# Mutational analysis of an antibody Fv against an InsJ-like helix-turn-helix protein

The target is the insertion element IS150 protein InsJ-like helix-turn-helix domain-containing protein from Bacillota, or possibly one domain of it. The site considered here is mostly helical, includes a short loop, and mixes aromatic, aliphatic and charged side chains.

Target sequence: MIDMIQKQNILLSYYREGKSQREIEAMTGIARKTISKYIREYEQWRQEVEMSEKHSDIGELIQAIVEAPTYRWT

Starting Fv: VH: EVQLVESGGGLVQPGGSLRLSCAASGFTSSTLGMHWVRQAPGQGLEWVAYIDSPFGIISYADSVKGRFTISADTSKNTAYLQMNSLRAEDTAVYYCARDLVYTYGGRLYVALRYWGQGTLVTVSS VL: DIQMTQSPSSLSASVGDRVTITCRASQSIDNGLAWYQQKPGKAPKLLIYSGSRLQSGVPSRFSGSRSGTDFTLTISSLQPEDFATYYCQQGIFRRLLLTFGQGTKVEIK

Folding the sequences together gives this model.
Amino acid sequence: MIDMIQKQNILLSYYREGKSQREIEAMTGIARKTISKYIREYEQWRQEVEMSEKHSDIGELIQAIVEAPTYRWT
Amino acid sequence: EVQLVESGGGLVQPGGSLRLSCAASGFTSSTLGMHWVRQAPGQGLEWVAYIDSPFGIISYADSVKGRFTISADTSKNTAYLQMNSLRAEDTAVYYCARDLVYTYGGRLYVALRYWGQGTLVTVSS
Amino acid sequence: DIQMTQSPSSLSASVGDRVTITCRASQSIDNGLAWYQQKPGKAPKLLIYSGSRLQSGVPSRFSGSRSGTDFTLTISSLQPEDFATYYCQQGIFRRLLLTFGQGTKVEIK
């Protein structure tokens, strides 16, 4: 829950405000590796959405993004 | 079956307000990657707004910033466009659309794969 | 801001003709370009994305290509149902801002 709020703020800074990952690190104190991870997970999920139309609900999609990095999707 | 249905269009006076709805069905994530696009009579397409409700990502065209608000209710599979301080130049058919996000060369891009039928907004005295 | 300029603004052609429509981006958009067909009174329909990828259910007579910032939609043999207005659209995801070209109206003689 707190982790999702943090991810959301990073994504907004990156996409809506156009901040670089370095700028986000400087503003938030969050490690750039963590920022890059959240951006990559979101982008990967967005690419997979049309293939994931077989998922039963949005909660399963969000949980998959939060819990597993890219290799444990099965 | 994938379906997008807009509603809430109508006639309104300048300075007035309207709220448009876009009910989505047949999607696993029905409020993800939703856009509004408008088309004034006899004119081309103009992108208006975008929402990715689960992640709280929102973007607006400059022409509507500060006047329009996009939102979503995931429990109703519905996106909304609240239009305030309406002007004659806002007269258009408003479409909602669901995006397709794809990759090329390691970067992401957007097309609009599914479209509703549109709802007409007329701003006139 | 990225501007999308289509040409021509309109054209007339006969059934069976090869039709080309071009769209130029004011700066690089890589392959982040889509093409749409819109018939009068209907919503736009996605034809092509990523410059050249054909959307499901779109006839193979439609194709797209890119040279730098210039993109081309080609209809290899125009059919009566291809009378429509065509739009290009750039969509760099990082910018969260989509831009359409002004449209090209294709009329059948």
């Amino acid at each position: 829950m707190i982790d999702m709020i943090q991810k959301q703020n990073i994504l907004l800074s990156y996409y809506r405000e156009g901040k670089s990952q370095r700028e986000i690190e400087a503003m938030t104190g969050i490690a750039r590796k963590t920022i890059s991870k959240y951006i990559r997970e979101y982008e990967q999920w967005r690419q997979e959405v049309e293939m994931s139309e077989k998922h039963s609900d949005i909660g399963e999609l969000i949980q998959a993004i939060v819990e597993a990095p890219t290799y444990r999707w099965t | 079956e994938v379906q997008l249905v807009e509603s809430g269009g109508g006639l309104v006076q300048p300075g007035g307000s309207l709220r448009l709805s876009c009910a989505a069905s047949g999607f696993t994530s029905s409020t993800l990657g939703m856009h509004w696009v408008r088309q004034a009579p006899g004119q081309g397409l103009e992108w208006v707004a975008y929402i990715d409700s689960p992640f709280g990502i929102i973007s607006y065209a400059d022409s509507v910033k500060g006047r329009f608000t996009i939102s979503a209710d995931t429990s109703k599979n519905t996106a909304y466009l609240q239009m305030n301080s309406l002007r004659a130049e806002d007269t258009a058919v408003y479409y909602c659309a669901r995006d397709l996000v794809y990759t090329y060369g390691g970067r992401l891009y957007v097309a609009l794969r599914y479209w509703g039928q549109g709802t007409l907004v007329t701003v006139s005295s | 801001d990225i501007q999308m300029t289509q040409s021509p603004s309109s054209l007339s052609a006969s059934v069976g003709d090869r039709v080309t429509i071009t769209c130029r981006a004011s700066q690089s958009i890589d392959n982040g370009l889509a093409w749409y067909q819109q018939k009068p009174g209907k919503a736009p329909k996605l034809l092509i994305y990523s410059g050249s990828r054909l959307q499901s259910g779109v006839p193979s007579r439609f194709s797209g290509s890119r040279s730098g910032t210039d993109f081309t939609l080609t209809i290899s043999s125009l059919q009566p149902e291809d009378f429509a207005t065509y739009y290009c659209q750039q969509g760099i995801f990082r910018r969260l801002l989509l831009t359409f070209g002004q449209g090209t109206k294709v009329e059948i003689k």

All structures and binding effects described here are computed predictions, not measurements. Binder residues carry the prefix H: (heavy chain) or L: (light chain), and target residues have none. Numbering is sequential along each chain and follows no antibody scheme. Each mutant derives from, and is compared with, the incumbent, the best design so far.

## 1. Positions H:56 and H:108

What H:p.Gly56Arg and H:p.Leu108Phe do, in essence, is leave predicted binding about as it was. The positions lie in the antigen-binding loops CDR-H2 and CDR-H3, respectively. Neither the starting design nor the mutant docks reliably, so there are no contacts to interpret. The starting design remains the incumbent.

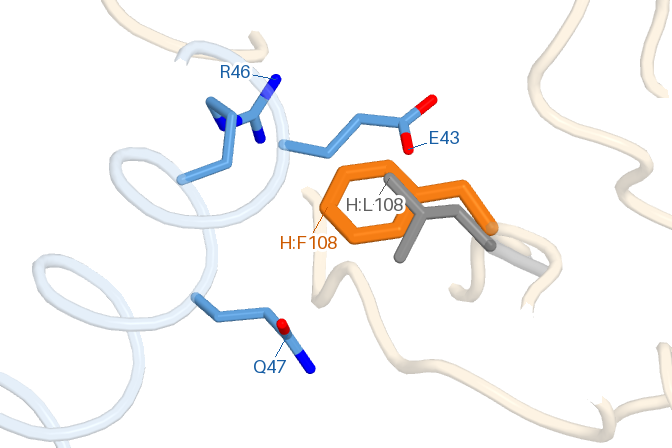
H:p.Leu108Phe near target Glu43, Arg46 and Gln47, with the old binder overlaid on the new pose (old side chain gray, new orange, target residues blue). Only one of the repeated predictions is pictured each time, with dashes for its possible hydrogen bonds; the description keeps to bonds found in a majority of the models.

## 2. Positions H:33 and H:54

The predicted effect of H:p.Gly33Phe and H:p.Pro54Ala on binding is positive. A well-defined complex now emerges: H:Phe33 in CDR-H1 rests against Trp45, Arg46 and Val49, while H:Ala54 in CDR-H2 also meets Trp45. A phenyl ring can cover helical surface that glycine leaves exposed, which plausibly anchors the binder, although the two mutations are not separated here. Both are carried forward.

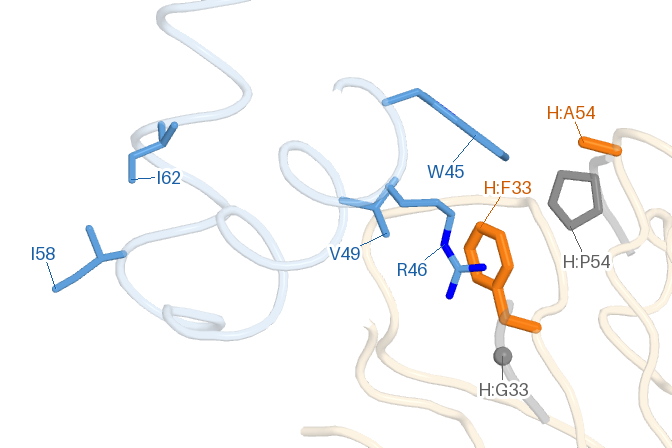
H:p.Gly33Phe and H:p.Pro54Ala with target Trp45, Arg46 and Val49.

## 3. Positions H:102 and L:94

With H:p.Tyr102Asp and L:p.Arg94Phe, predicted binding moves downward. H:Tyr102 only grazes Gln47, but L:Arg94 in CDR-L3 lies against Tyr14, Tyr15 and Gly18 and hydrogen-bonds to the backbone of Gly18 and Lys19. Phenylalanine has no side-chain donor to offer this loop, which may be why the mutant cannot be placed reliably. The incumbent stands.

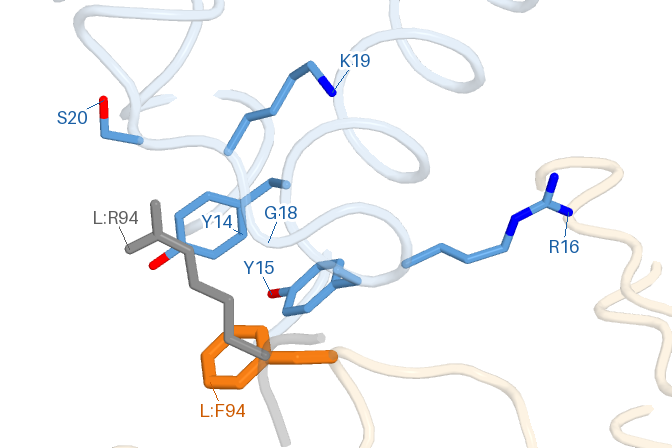
L:p.Arg94Phe with target Tyr14, Tyr15, Gly18 and Lys19.

## 4. Positions H:102 and H:106

Where H:p.Tyr102His and H:p.Gly106Asn are made, modelled affinity is roughly preserved. The original CDR-H3 residues merely brush Gln47 and Glu43, respectively, and neither replacement forms a lasting contact. Both positions appear peripheral, and neither mutation is kept.

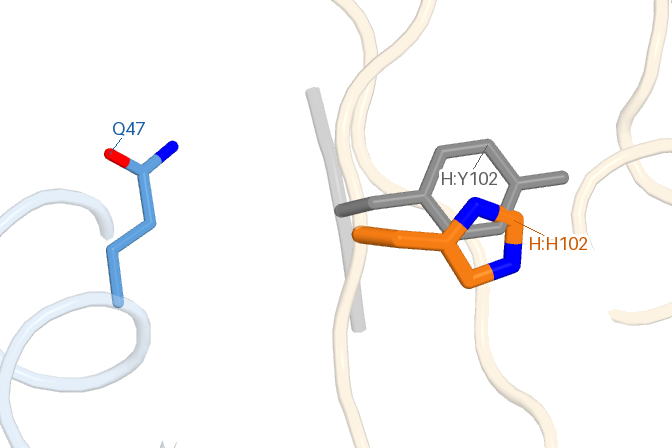
H:p.Tyr102His with target Gln47.

## 5. Positions H:52 and H:108

Computed binding strength for the H:p.Asp52Asn and H:p.Leu108Phe mutant seems far lower than for the incumbent, which is retained. Beforehand, H:Asp52 hydrogen-bonds to Tyr42, and H:Leu108 fits against Tyr15, Tyr42 and Glu43; afterwards, the binding mode is uncertain. A neutral amide may accept the tyrosine's hydrogen bond less well than a carboxylate, or the larger ring may crowd its neighbours.

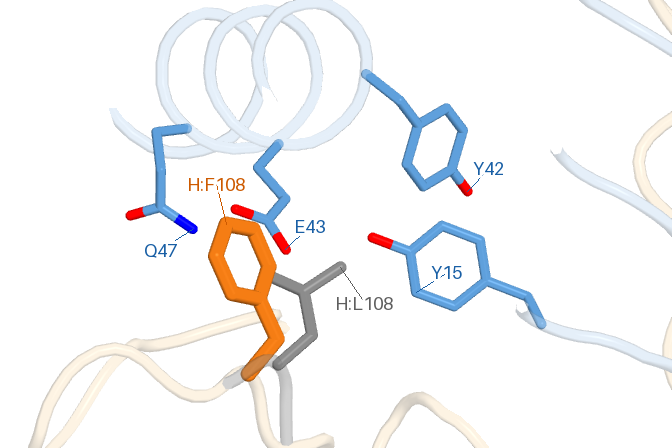
H:p.Leu108Phe overlaid on the incumbent's pose, with target Tyr15, Tyr42 and Glu43.

## 6. Positions H:56 and H:100

Introducing H:p.Gly56Pro and H:p.Leu100Ile keeps predicted affinity about level. Where glycine skims Gln8 and Leu12, H:Pro56 makes a backbone hydrogen bond to Gln8, and H:Ile100 firms up a marginal contact with Glu50. Glu53 also gains packing from H:Phe27 and hydrogen bonds from the backbone of H:Thr28 and H:Ser29. The contacts do not explain why these additions bring no benefit. The incumbent is unchanged.

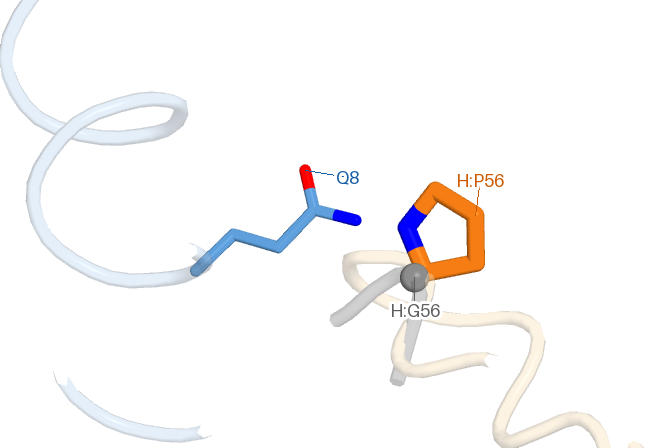
H:p.Gly56Pro with target Gln8, the old binder overlaid on the new pose.

## 7. Positions H:57 and L:93

What H:p.Ile57Gln and L:p.Phe93Gly do is sharply reduce predicted binding. In the incumbent, H:Ile57 covers Leu12 and Tyr42, and L:Phe93 covers Tyr15 and Tyr42. The mutant has no dependable docked arrangement, probably because making one side chain polar and deleting the other strips hydrophobic cover from the same patch. Both mutations are discarded.

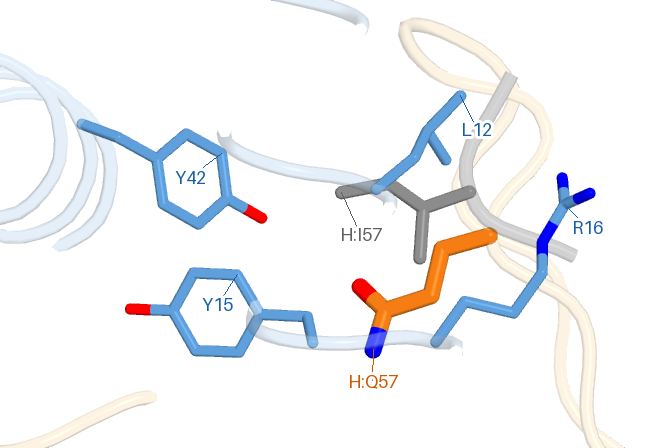
H:p.Ile57Gln with target Leu12, Tyr15, Arg16 and Tyr42.

## 8. Positions H:108 and L:94

The computed effect of H:p.Leu108Tyr and L:p.Arg94Ser on binding is strongly negative, and the complex becomes ill-defined. Serine is probably too short to reproduce arginine's hydrogen bonds to Gly18 and Lys19. Tyrosine may also fit poorly where leucine meets Tyr15, Tyr42 and Glu43. Either could be responsible, and neither is adopted.

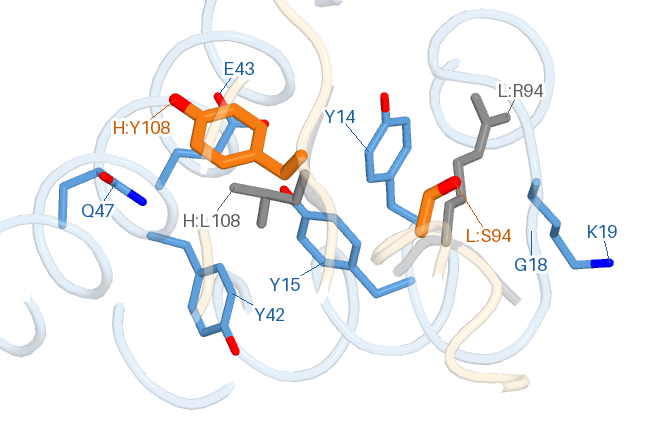
L:p.Arg94Ser and H:p.Leu108Tyr overlaid on the incumbent's pose, with target Tyr15, Gly18, Lys19 and Tyr42.

## 9. Positions H:33 and H:102

For H:p.Phe33Val with H:p.Tyr102Gln, the direction of predicted binding is downward. No trustworthy pose is obtained. H:Tyr102 has only a faint contact with Gln47 to lose, so the likelier cause is that valine cannot span Trp45, Arg46 and Val49 as the phenyl ring does. The incumbent stays.

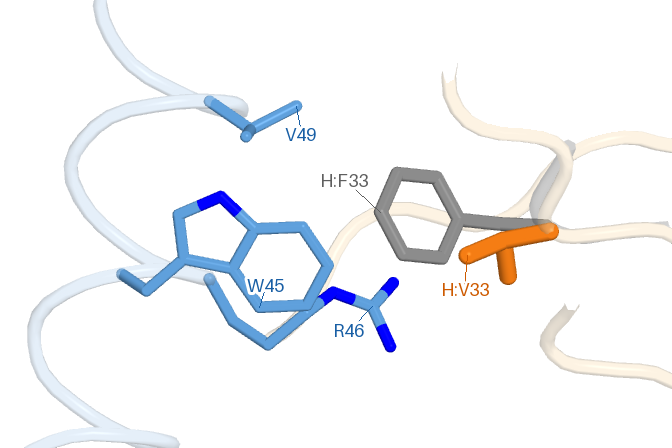
H:p.Phe33Val overlaid on the incumbent's pose, with target Trp45, Arg46 and Val49.

## 10. Positions H:54 and H:56

Where H:p.Ala54Pro and H:p.Gly56Asn are made, expected affinity is essentially preserved. Alanine's packing against Trp45 gives way to light proline contacts with Gln8 and Trp45, while H:Asn56, like glycine, hardly reaches Leu12. Tolerance of the original proline suggests that H:Phe33 supplies most of the gain in mutant 2. Neither mutation is retained.

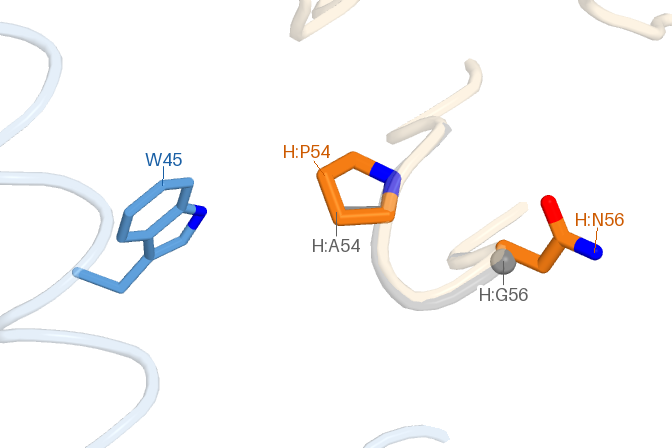
H:p.Ala54Pro and H:p.Gly56Asn with target Trp45, the old binder overlaid on the new pose.

## 11. Position H:55

Predicted binding strength for the H:p.Phe55Trp mutant is higher than for the incumbent. In CDR-H2, H:Phe55 nestles among Met4, Gln8, Leu11, Tyr42 and Trp45, its backbone hydrogen-bonded to Gln8. Tryptophan keeps all of this and also reaches Lys7, so the larger indole probably fills the space between the helices more completely.

The Glu53 contacts of H:Phe27, H:Thr28 and H:Ser29 appear too, although they bring no net gain in mutant 6. As the only change, H:Trp55 earns the credit and enters the incumbent.

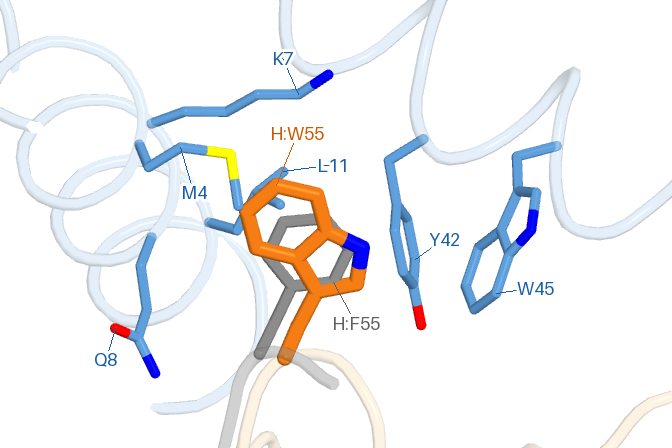
H:p.Phe55Trp with target Met4, Lys7, Gln8, Leu11, Tyr42 and Trp45.

## 12. Positions H:52 and L:96

Introducing H:p.Asp52Gly and L:p.Leu96Val greatly lowers modelled affinity, and the binder's placement becomes uncertain. Glycine removes the side chain that hydrogen-bonds to Tyr42 and leans on Trp45, while valine shortens the one touching Tyr15. As in mutant 5, loss of the H:52 carboxylate is a plausible but unisolated cause. The incumbent is kept.

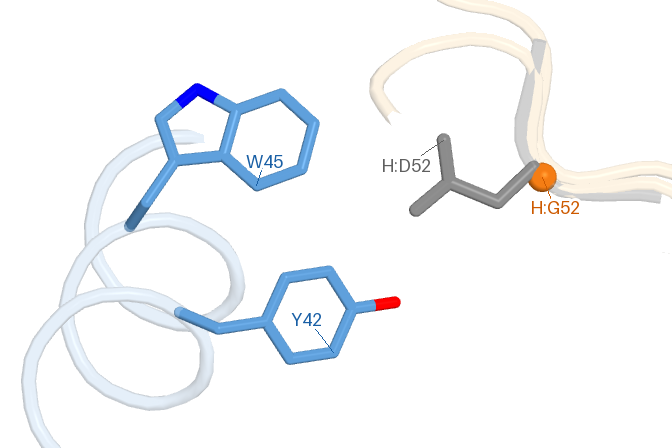
H:p.Asp52Gly overlaid on the incumbent's pose, with target Tyr42 and Trp45.

## 13. Positions H:57 and L:95

What H:p.Ile57Leu and L:p.Arg95Gly do is boost predicted binding. Leucine preserves isoleucine's contacts with Leu12 and Tyr42 and adds Leu11, perhaps because it branches farther from the backbone. L:Arg95 scarcely meets Tyr15, whereas L:Gly95 forms a backbone-to-backbone hydrogen bond with it, possibly helped by glycine's flexibility.

Elsewhere, H:Leu108 regains contact with Tyr15 and Tyr42, L:Leu96 reaches Arg16, and H:Thr28 loses its bond to Glu53. Both mutations go forward, with their individual contributions unresolved.

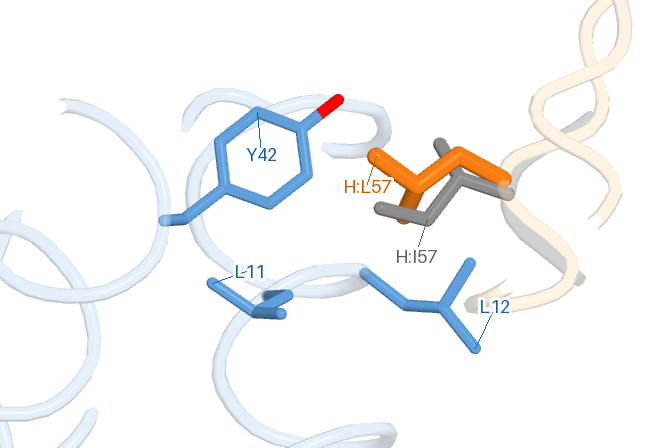
H:p.Ile57Leu with target Leu11, Leu12 and Tyr42, the old binder overlaid on the new pose.

## 14. Positions H:55 and L:93

The predicted effect of H:p.Trp55Val and L:p.Phe93Leu on binding is strongly negative. H:Val55 retains Leu11, Tyr42 and the backbone bond to Gln8, but gives up packing against Met4, Lys7, Gln8 and Trp45. L:Leu93 keeps Tyr15 and loses Tyr42, while H:Leu57 shifts from Leu11 and Tyr42 to Tyr15. The smaller side chains apparently underfill the interface, outweighing any relief as H:Asp99 parts from the similarly charged Glu50. The incumbent stands.

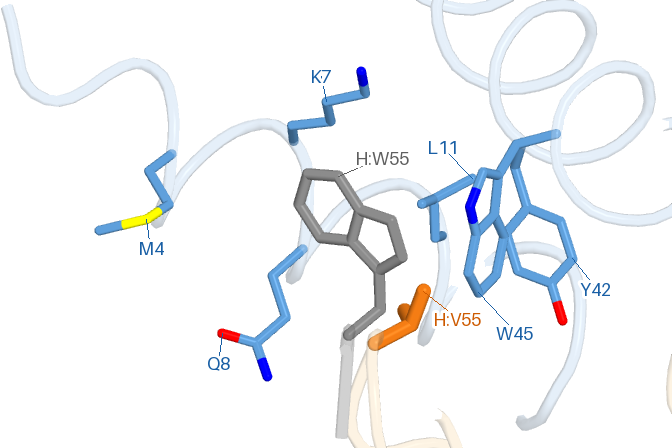
H:p.Trp55Val with target Met4, Lys7, Gln8, Leu11, Tyr42 and Trp45.

## 15. Positions H:99 and H:106

With H:p.Asp99Tyr and H:p.Gly106Leu, computed binding moves steeply downward, and no convincing complex forms. H:Asp99 in CDR-H3 makes a salt bridge with Arg46 despite lying close to Glu50. Tyrosine removes the repulsion but also the bridge, which may matter more. Leucine could additionally clash where glycine skirts Glu43. Neither mutation is kept.

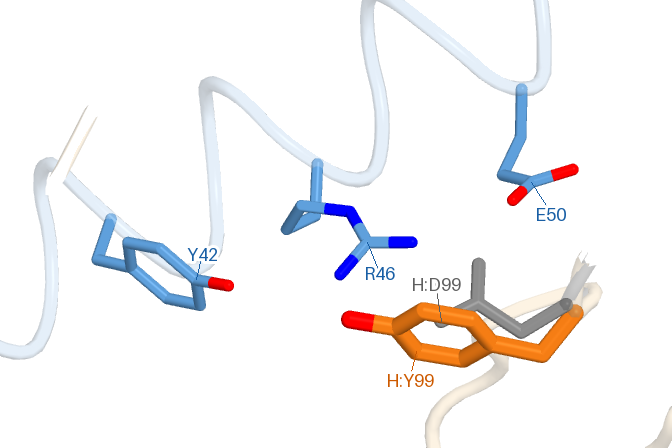
H:p.Asp99Tyr overlaid on the incumbent's pose, with target Tyr42, Arg46 and Glu50.

## 16. Positions H:52 and H:110

Where H:p.Asp52Glu and H:p.Val110Gln are made, predicted affinity climbs. Like aspartate, H:Glu52 hydrogen-bonds to Tyr42 and contacts Trp45, and neither residue at H:110 engages the target steadily. The gains lie elsewhere: H:Thr28 recovers its backbone bond to Glu53, H:Arg98 settles against Glu53, and H:Leu57 adds Tyr15. Either mutation might subtly reseat the binder, and both join the incumbent.

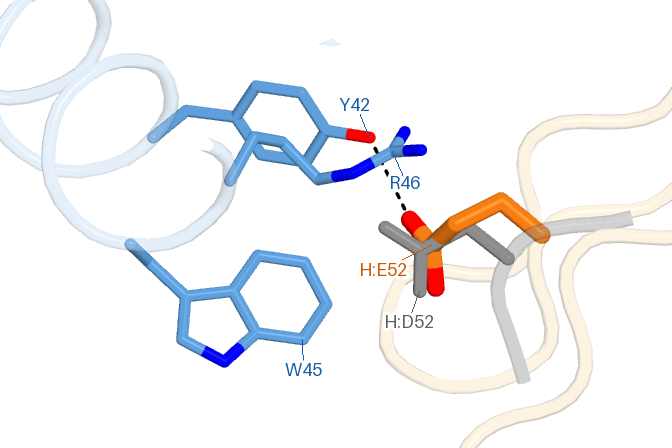
H:p.Asp52Glu with target Tyr42, Trp45 and Arg46.

## 17. Positions H:33 and H:52

Modelled binding strength for the H:p.Phe33Gly and H:p.Glu52Asp mutant seems far lower than for the incumbent. The ring's coverage of Trp45, Arg46 and Val49 shrinks to a glancing contact with Arg46, and H:Phe27, H:Thr28 and H:Ser29 release Glu53. H:Asp52 keeps the Tyr42 hydrogen bond, moves its packing from Trp45 to Tyr42 and gains a salt bridge with Arg46, while H:Leu32 reaches Val49, but these do not compensate. Since earlier incumbents accommodate aspartate, the missing ring is the likelier main cause. Both reversions are rejected.

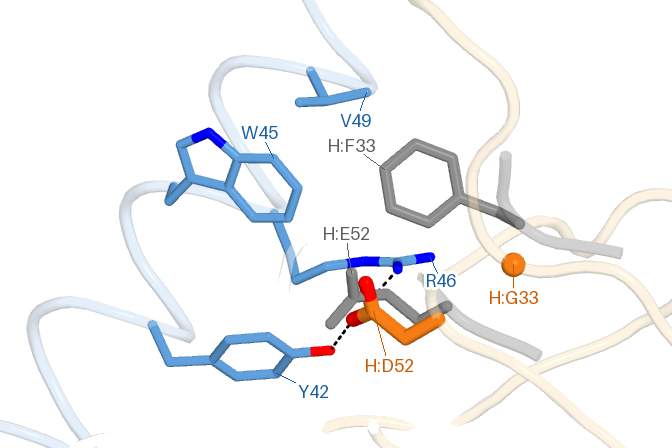
H:p.Glu52Asp and H:p.Phe33Gly with target Tyr42, Trp45, Arg46 and Val49.

## 18. Positions H:56 and H:57

Introducing H:p.Gly56Val and H:p.Leu57Val lowers predicted affinity. H:56 remains on the fringe of Gln8 and Leu12, but H:Val57 holds only Leu12, forfeiting Leu11, Tyr15 and Tyr42. Packing of H:Arg98 against Glu53 and of H:Leu108 against Tyr42 also lapses, although H:Ser59 reaches Arg16. Valine is probably too short at H:57, and the incumbent is retained.

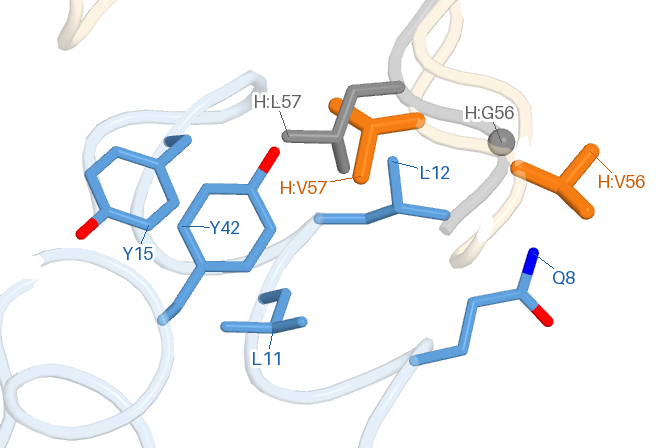
H:p.Leu57Val and H:p.Gly56Val with target Gln8, Leu11, Leu12, Tyr15 and Tyr42.

## The resulting design and the target's preferences

Mutant 16 is the best design overall, with a confidently modelled interface and far better predicted binding than the start. It carries H:p.Gly33Phe, H:p.Asp52Glu, H:p.Pro54Ala, H:p.Phe55Trp, H:p.Ile57Leu, H:p.Val110Gln and L:p.Arg95Gly.

Final Fv: VH: EVQLVESGGGLVQPGGSLRLSCAASGFTSSTLFMHWVRQAPGQGLEWVAYIESAWGLISYADSVKGRFTISADTSKNTAYLQMNSLRAEDTAVYYCARDLVYTYGGRLYQALRYWGQGTLVTVSS VL: DIQMTQSPSSLSASVGDRVTITCRASQSIDNGLAWYQQKPGKAPKLLIYSGSRLQSGVPSRFSGSRSGTDFTLTISSLQPEDFATYYCQQGIFRGLLLTFGQGTKVEIK

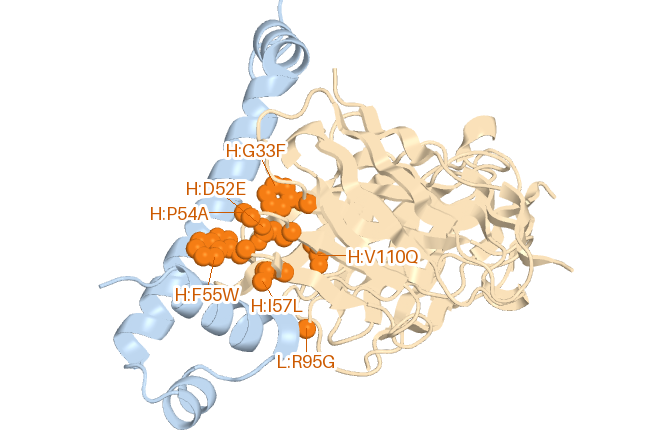
The final complex, with the target pale blue, the binder pale orange and side chains that differ from the start as orange spheres.

The predictions favor broad hydrophobic coverage of the helices around Tyr15, Tyr42 and Trp45. This comes from tryptophan at H:55, phenylalanine at H:33 and L:93, and leucine at H:57, H:108 and L:96. Only the tryptophan is tested alone, so the other preferences are inferred from paired mutations.

Around this core, the predictions favor specific polar partners: a carboxylate at H:52 for Tyr42, aspartate at H:99 for Arg46, and arginine at L:94 for the backbone of Gly18 and Lys19. Glycine at L:95 appears to permit backbone pairing with Tyr15, while CDR-H1 and a salt bridge from H:Arg98 engage Glu53. Positions H:54, H:56, H:102 and H:106 tolerate some substitutions without evident benefit.

On the same computed evidence, the changes to avoid are shrinking the aromatic anchors, placing a short or polar residue at H:57, and removing the charged side chains at H:52, H:99 or L:94. Aromatic rings at H:108 also warrant caution.